# Editing a nanobody against an archaeal FeoA family protein

The target was a FeoA family protein from Archaea: MRRLHELKPGTKAIVLDVEGNTTLKRKLLGMGLTRGAEVRIVRNAPLKDPMEIEVRRYRLTLRKAEAEKVIVEVRE

The starting nanobody, numbered sequentially along its chain, was: EVQLVESGGGLVQPGGSLTLSCAASGFTVSTNRMAWYRQAPGKKRELVAYIDRDGYTYYMDSVKGRFTISRDNAKNSVYLQMNSLRAEDTAVYYCAKVELIRSGSRLNLRLYWGQGTLVTVSS

In silico complex, binder last:
């Protein structure tokens, strides 16, 4: 298991859990980061903040602090 | 202190079944994230099955429909039912507790491991 912000571009992963307060959870879940969702890392800034990911058919930008709350299992 | 003791490994023929058990102490299984990992010779340790605190389960693709993770809160134990076993399932299987540790504003994963139990699937 890894945290979403640790992944490099091109990595695919499955969302296992989302941590954080109620507000943050609702934001992340509303963006499609639900349990079982497949994500792909599109791009990281040199400082890894923010990061761009692909969920389903759309791309999202996440701050490192937000991505740290998403627990994933790496796929290839 | 956290301890995990796996049992139930052995030699089994392809298509056979095996049940792995993980006895936990020092914490309560039902309120923690638990997992089974496996490691084949020369391979990285990989997540096989996961069960969250609320009972949500996840399985790696190659074991979906064949393996079932479960827990028994009265026995403080986690199980892995393995059916339709294949040669590629041969590995040392590890029970793990997955803990999220907050250090200031950072969130870190910590895994506690058992000693492992060997599963050999061979003709």
């Amino acid at each position: 298991m890894r945290r979403l912000h640790e992944l490099k571009p091109g990595t695919k992963a499955i969302v296992l859990d989302v941590e954080g307060n109620t507000t943050l959870k609702r934001k992340l879940l509303g963006m499609g980061l639900t349990r079982g969702a497949e994500v792909r890392i599109v791009r990281n800034a040199p400082l890894k903040d923010p990061m761009e990911i692909e969920v389903r058919r759309y791309r999202l930008t996440l701050r490192k602090a937000e991505a740290e709350k998403v627990i994933v299992e790496v796929r290839e | 202190e956290v301890q995990l003791v796996e049992s139930g490994g052995g030699l089994v023929q392809p298509g056979g079944s095996l049940t792995l058990s993980c006895a936990a102490s020092g914490f309560t299984v039902s309120t923690n994230r638990m997992a089974w990992y496996r490691q084949a010779p020369g391979k990285k340790r990989e997540l096989v099955a996961y069960i969250d605190r609320d009972g949500y389960t996840y399985y790696m693709d190659s074991v979906k429909g064949r393996f079932t993770i479960s827990r028994d809160n009265a026995k403080n134990s986690v199980y892995l039912q393995m059916n339709s076993l294949r040669a590629e399932d041969t590995a040392v299987y590890y029970c793990a507790k997955v803990e999220l540790i907050r250090s200031g504003s950072r969130l870190n994963l910590r895994l506690y491991w058992g000693q492992g139990t060997l599963v050999t699937v061979s003709s």

All structures and binding outcomes here were predicted by computer, and none has been measured.

## Y56W

The first edit, Y56W in the nanobody's CDR2, seemed to help predicted binding. The tyrosine had rested against target R35 and hydrogen-bonded to the backbone of target G36. Tryptophan gave up that bond but spread across target L16, R35 and G36, while elsewhere binder N108 lost its hydrogen bond to target R3. The broader ring probably repaid those losses by burying more surface. This candidate became the template, the best design so far and the base for further edits.

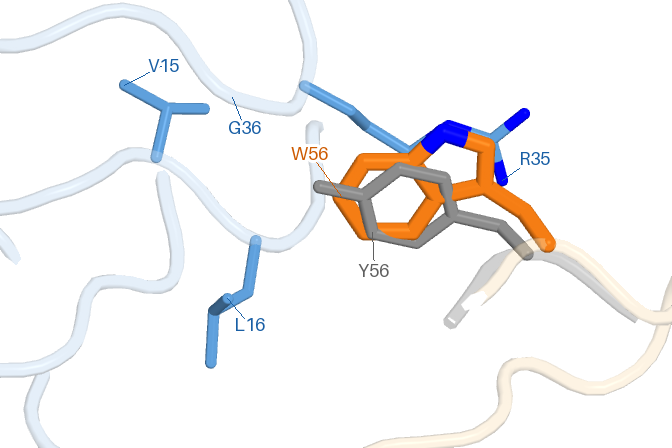
Y56W, with the old side chain in gray, the new one in orange, and target V15, L16, R35 and G36 in blue. Each close-up shows one of several predicted models, with close polar atoms joined by dashes; only those that persist from model to model count as bonds in the text.

## D54I

With D54I, also in CDR2, predicted binding worsened. The aspartate had formed a salt bridge with target R35, which a hydrophobic isoleucine cannot do. The candidate could not be placed reliably on the target, so blaming the lost charge pair is an inference. The template kept D54.

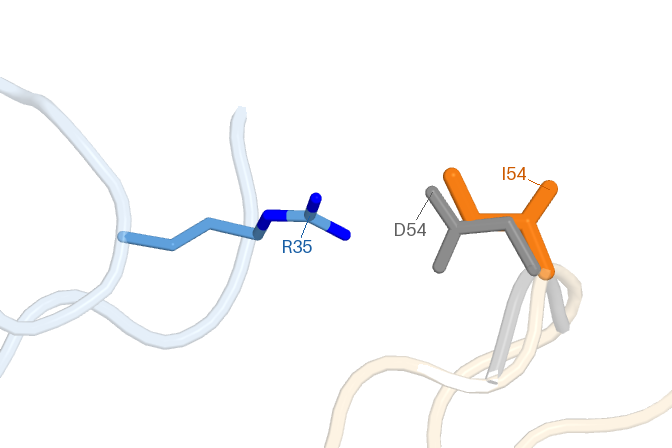
D54I laid onto the earlier design's pose, beside target R35.

## R33H

Relative to the template, R33H in CDR1 greatly weakened the modelled association. Arginine had made salt bridges with target D17 and E19. Histidine is shorter and mostly uncharged at neutral pH, so it was probably a poor partner for this acidic patch, though no dependable pose emerged to confirm that. R33 stayed.

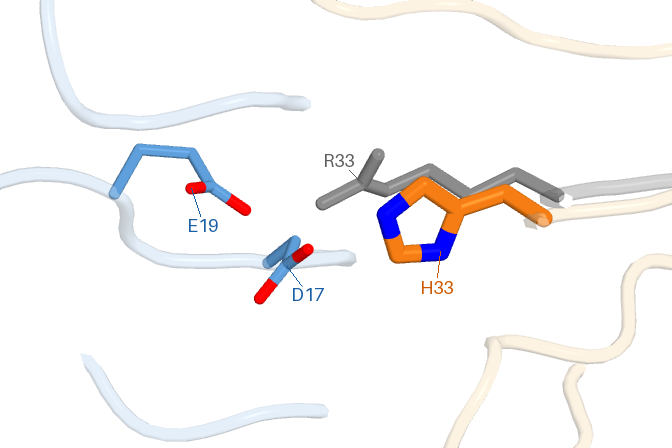
R33H with target D17 and E19.

## W56E and L100Y

Together, W56E in CDR2 and L100Y in CDR3 appeared to benefit predicted binding. Glutamate surrendered the tryptophan's broad footprint and only grazed target R35, and binder D54 lost its salt bridge to that arginine. Tyrosine at 100 lay against target E19 and I71, as leucine had.

Elsewhere, binder Y37 and L47 gained contact with target E73 and L16 respectively, and binder Y50 formed a hydrogen bond to target D17. The interface may have settled differently, but this candidate alone could not show which edit was responsible. Both entered the template.

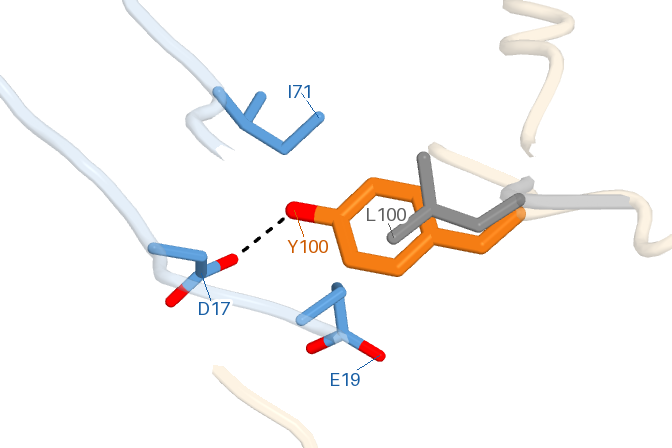
L100Y with target D17, E19 and I71.

## V98H

Computed binding fell sharply with V98H in CDR3. Valine had sat against target M1, a small hydrophobic side chain meeting a flexible, greasy one. The candidate had no trustworthy bound structure, but a bulkier, more polar ring plausibly fitted that spot badly. The edit was dropped.

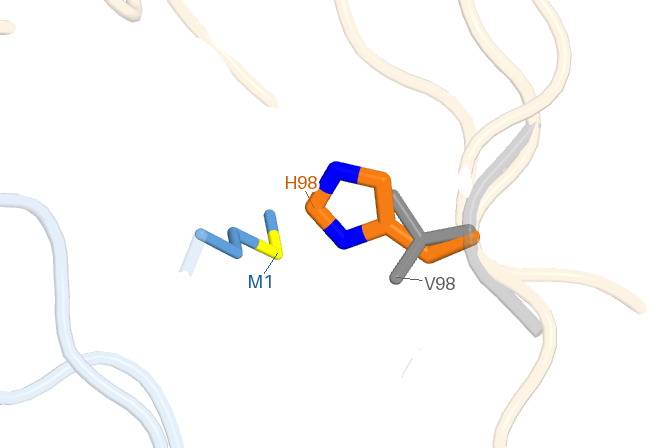
V98H overlaid on the earlier design's pose, next to target M1.

## D52A

Compared with the template, D52A in CDR2 strengthened the predicted association. The aspartate had been in a mixed environment, forming a salt bridge with target R35 while lying close to the negative charge of target D17. Alanine made only glancing contact with either, and binder R106 also ceased to sit near the like charge of target R3.

Relief from repulsion apparently outweighed the lost bridge, a reminder to judge a charged residue by all its neighbors. A52 was carried forward.

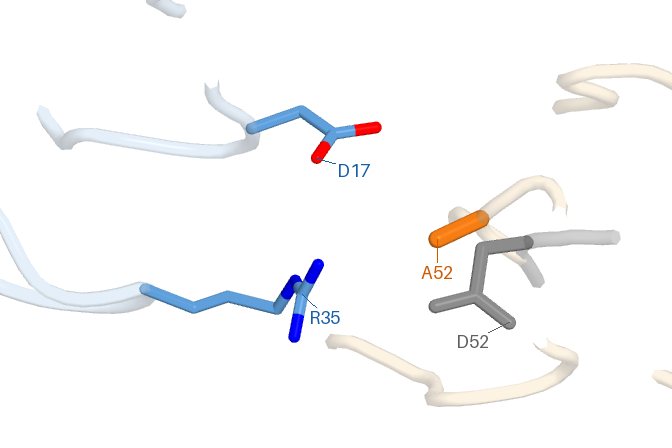
D52A with target D17 and R35.

## Y58V and V98F

Pairing Y58V in CDR2 with V98F in CDR3 seemed to hurt predicted binding. Tyrosine at 58 had covered target I14, L16, R35 and G36, whereas valine reached only L16 and R35. Phenylalanine at 98 kept target M1 and added L16, but binder Y37 and Y50 both lost their hold on M1.

Gains elsewhere, including a restored bridge from binder D54 to target R35, did not compensate. Either thinner coverage at 58 or crowding at 98 could have been the cause, and neither edit was kept.

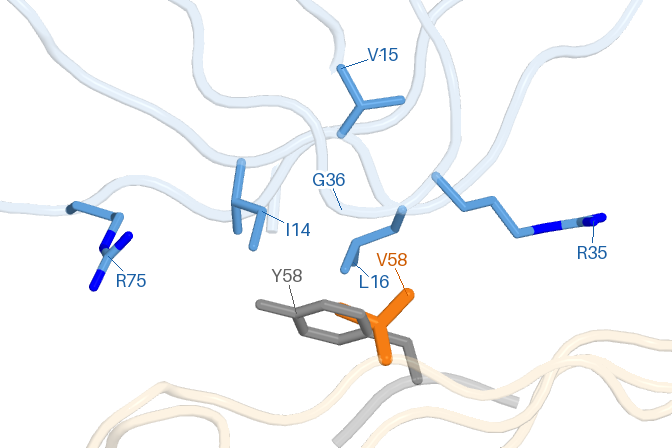
Y58V with target I14, V15, L16, R35, G36 and R75.

## R33N and L107E

With R33N in CDR1 and L107E in CDR3, modelled binding became far worse. In the template, R33 had bridged to target D17 and E19 and touched I71, while L107 had leaned on target K69 and hydrogen-bonded through its backbone to target R3.

No reliable pose was found for the candidate. Losing the positive charge at 33 would fit the R33H result, but the glutamate's share could not be separated out. The template was unchanged.

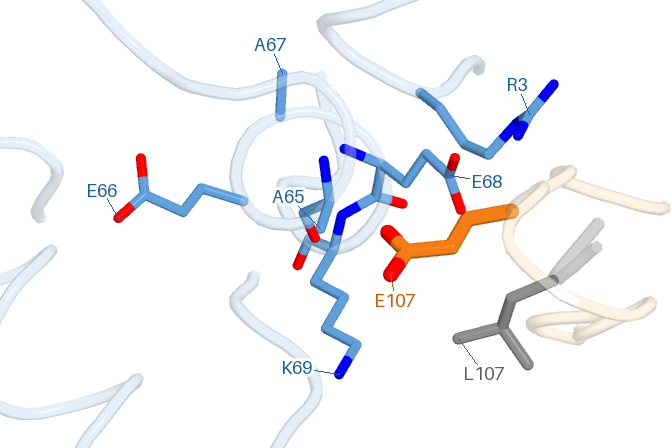
L107E placed on the earlier design's pose, with target R3, A65, E66, A67, E68 and K69.

## Y50R

Against the template, Y50R in CDR2 severely weakened the computed association. Tyrosine had contacted target M1, L16 and D17, with a hydrogen bond to D17. Arginine might look a natural partner for that aspartate, but it probably made a poor substitute for an aromatic ring beside hydrophobic side chains. Its actual placement remained uncertain, and Y50 stayed.

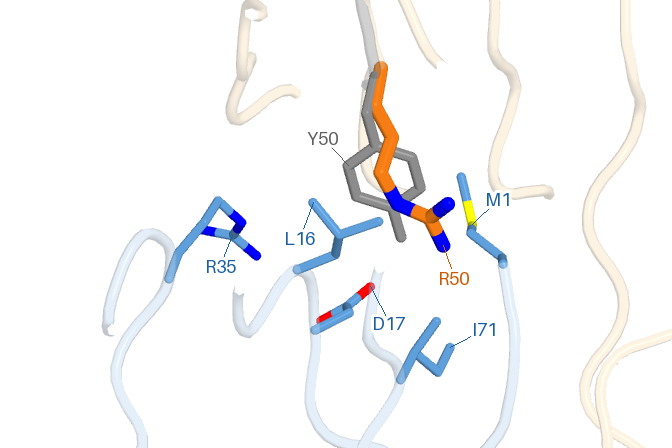
Y50R laid onto the earlier design's pose, among target M1, L16, D17, R35 and I71.

## E56W

E56W, which returned tryptophan to this CDR2 position, seemed to help predicted binding. By this stage the glutamate had formed a salt bridge with target R35. Tryptophan replaced it with packing across target L16, R35 and G36, and binder D54 resumed its own bridge to R35.

That arginine thus had both a ring to lie against and a charge partner, a likely reason for the gain. The result also hinted that L100Y had been the useful half of the earlier pair. W56 joined the template.

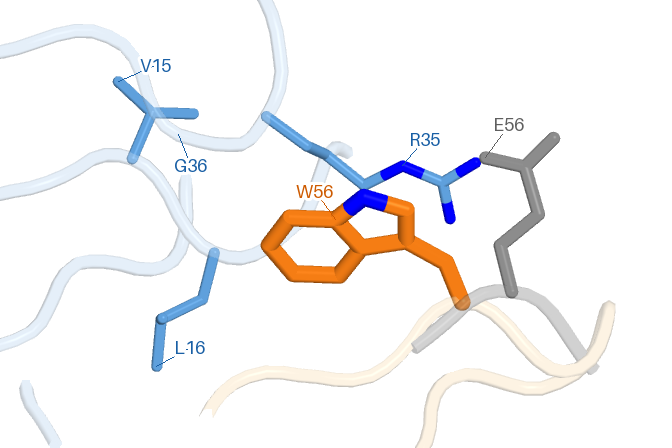
E56W with target V15, L16, R35 and G36.

## N108G

Predicted binding improved with N108G in CDR3. Asparagine had only brushed target R3, whereas glycine hydrogen-bonded to it through the backbone. Glycine allows backbone shapes that other residues resist, which may have let the loop settle closer.

Binder Y100 also gained a hydrogen bond to target D17, as did binder Y37 to target E73. Binder R33 lost some packing and its bridge to target E19. G108 was carried forward.

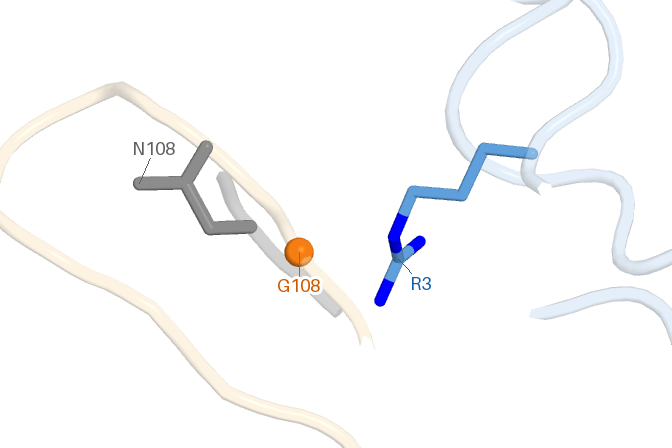
N108G beside target R3.

## Y58N and L107F

Relative to the template, Y58N in CDR2 with L107F in CDR3 greatly weakened the modelled association. Asparagine at 58 kept target L16 but lost I14. Phenylalanine at 107 retained the leucine's contacts with target R3, E68 and K69, adding E19 and a backbone hydrogen bond to R3. Meanwhile, the bonds from binder G108 to target R3 and binder Y37 to target E73 disappeared.

Both candidates that shrank Y58 lost target I14 and fared worse, suggesting that the ring mattered, although each carried a second edit. The template stood.

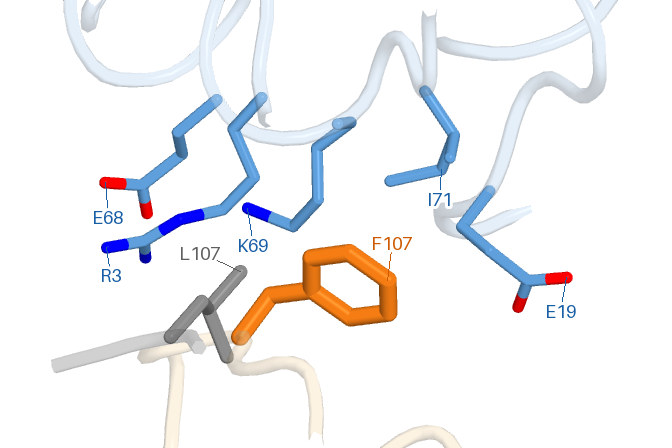
L107F with target R3, E19, E68, K69 and I71.

## Y50V

Y50V in CDR2 appeared to hurt predicted binding badly. Tyrosine had spanned target M1 and L16, but valine reached only M1. Binder W56 also lost touch with target G36, and binder Y100 with target D17. Taken with Y50R, this suggested that neither length nor hydrophobicity alone could replace the aromatic ring. The edit was discarded.

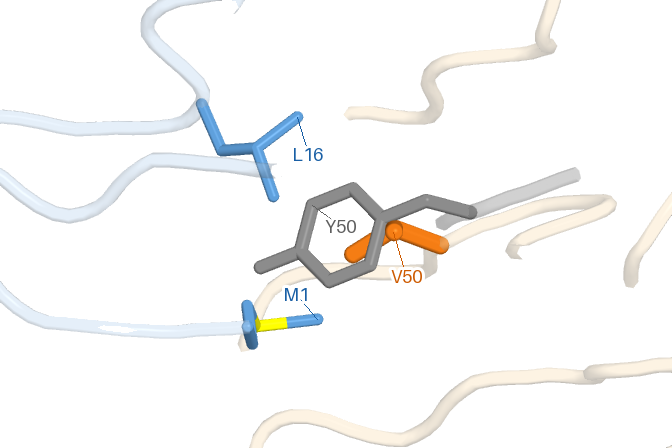
Y50V with target M1 and L16.

## Y100W and G108Q

With Y100W and G108Q, both in CDR3, computed binding worsened. Tryptophan kept target I71 but left D17 and E19 for M1, R2 and R3, giving up the tyrosine's hydrogen bond. Glutamine at 108 made no lasting contact, so the backbone bond to target R3 went too.

Salt bridges gained by binder R33 and R102 did not make up the difference. Either edit could have done the damage, and neither was retained.

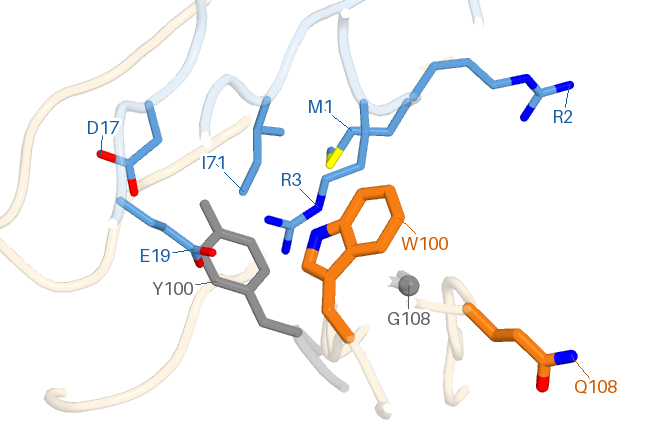
Y100W and G108Q with target M1, R2, R3, D17, E19 and I71.

## W56F

Compared with the template, W56F in CDR2 weakened the predicted association. Phenylalanine still lay against target R35 but no longer reached L16 or G36. Tryptophan had now outperformed tyrosine, glutamate and phenylalanine in single edits, probably because only its double ring covered the whole patch. W56 stayed.

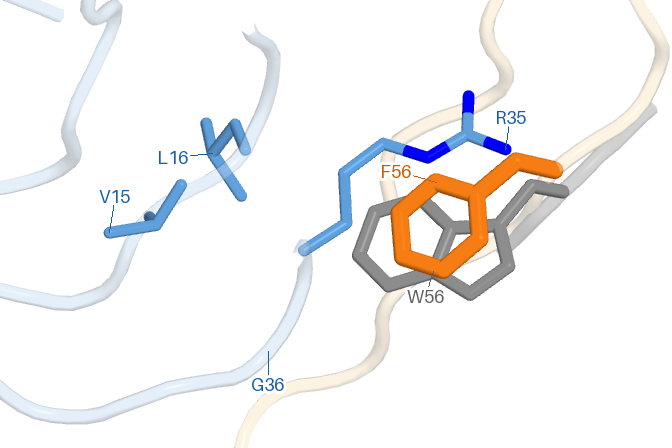
W56F with target V15, L16, R35 and G36.

## S105R and L109F

The CDR3 pair S105R and L109F seemed to hurt modelled binding. Position 105 had no persistent target contact before or after, and phenylalanine at 109 met target M1, R2, R3 and I71 just as leucine had. The edited residues' own contacts therefore did not explain the result.

A wider shift may have been involved, since binder Y37 and G108 lost their hydrogen bonds and binder Y50 slipped off target L16. Both edits were left out.

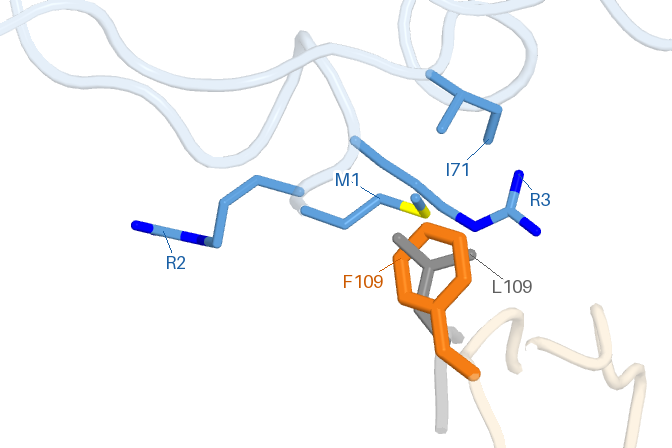
L109F with target M1, R2, R3 and I71.

## D52A, Y56W, L100Y and N108G together

The best design of the series carried these four edits. Its predicted binding was far better than the starting nanobody's, and its interface was modelled with confidence.

Its sequence was: EVQLVESGGGLVQPGGSLTLSCAASGFTVSTNRMAWYRQAPGKKRELVAYIARDGWTYYMDSVKGRFTISRDNAKNSVYLQMNSLRAEDTAVYYCAKVEYIRSGSRLGLRLYWGQGTLVTVSS

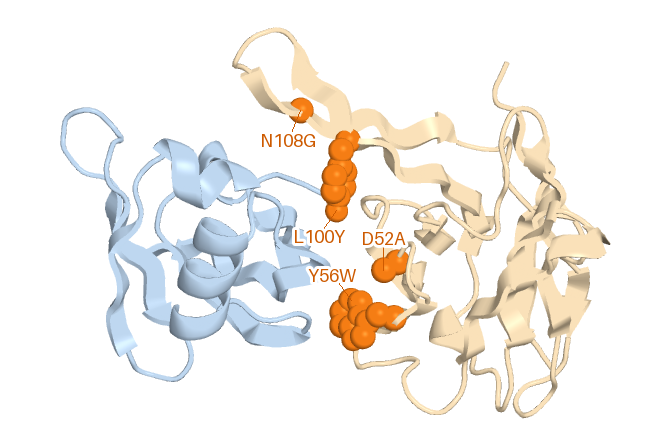
The whole final complex, with the target in pale blue, the binder in pale orange, and the side chains that differ from the start as orange spheres.

## What this target wants from a binder

The predictions favored broad hydrophobic cover for target M1, I14 and L16, supplied by aromatic Y50, W56 and Y58 and compact V98 on the binder. Target R35 was best served by binder W56 alongside an acidic D54. In CDR3, the preferred combination was Y100 bonding to target D17, glycine at 108 offering its backbone to target R3, and leucines at 107 and 109, although positions 100, 107 and 109, like 58, were only edited in pairs.

Framework Y37 and L47 met target E73, and binder D61 bridged to target R75, but none was varied. Arginine at binder position 33 looked worth keeping, since both candidates without it fell sharply, even though it was not among the final model's main contacts.

The predictions argued against an acid at binder position 52 near target D17, replacing Y50, and shrinking W56. More tentatively, they disfavored a small residue at 58 and bulkier rings at 98, 100, 107 or 109.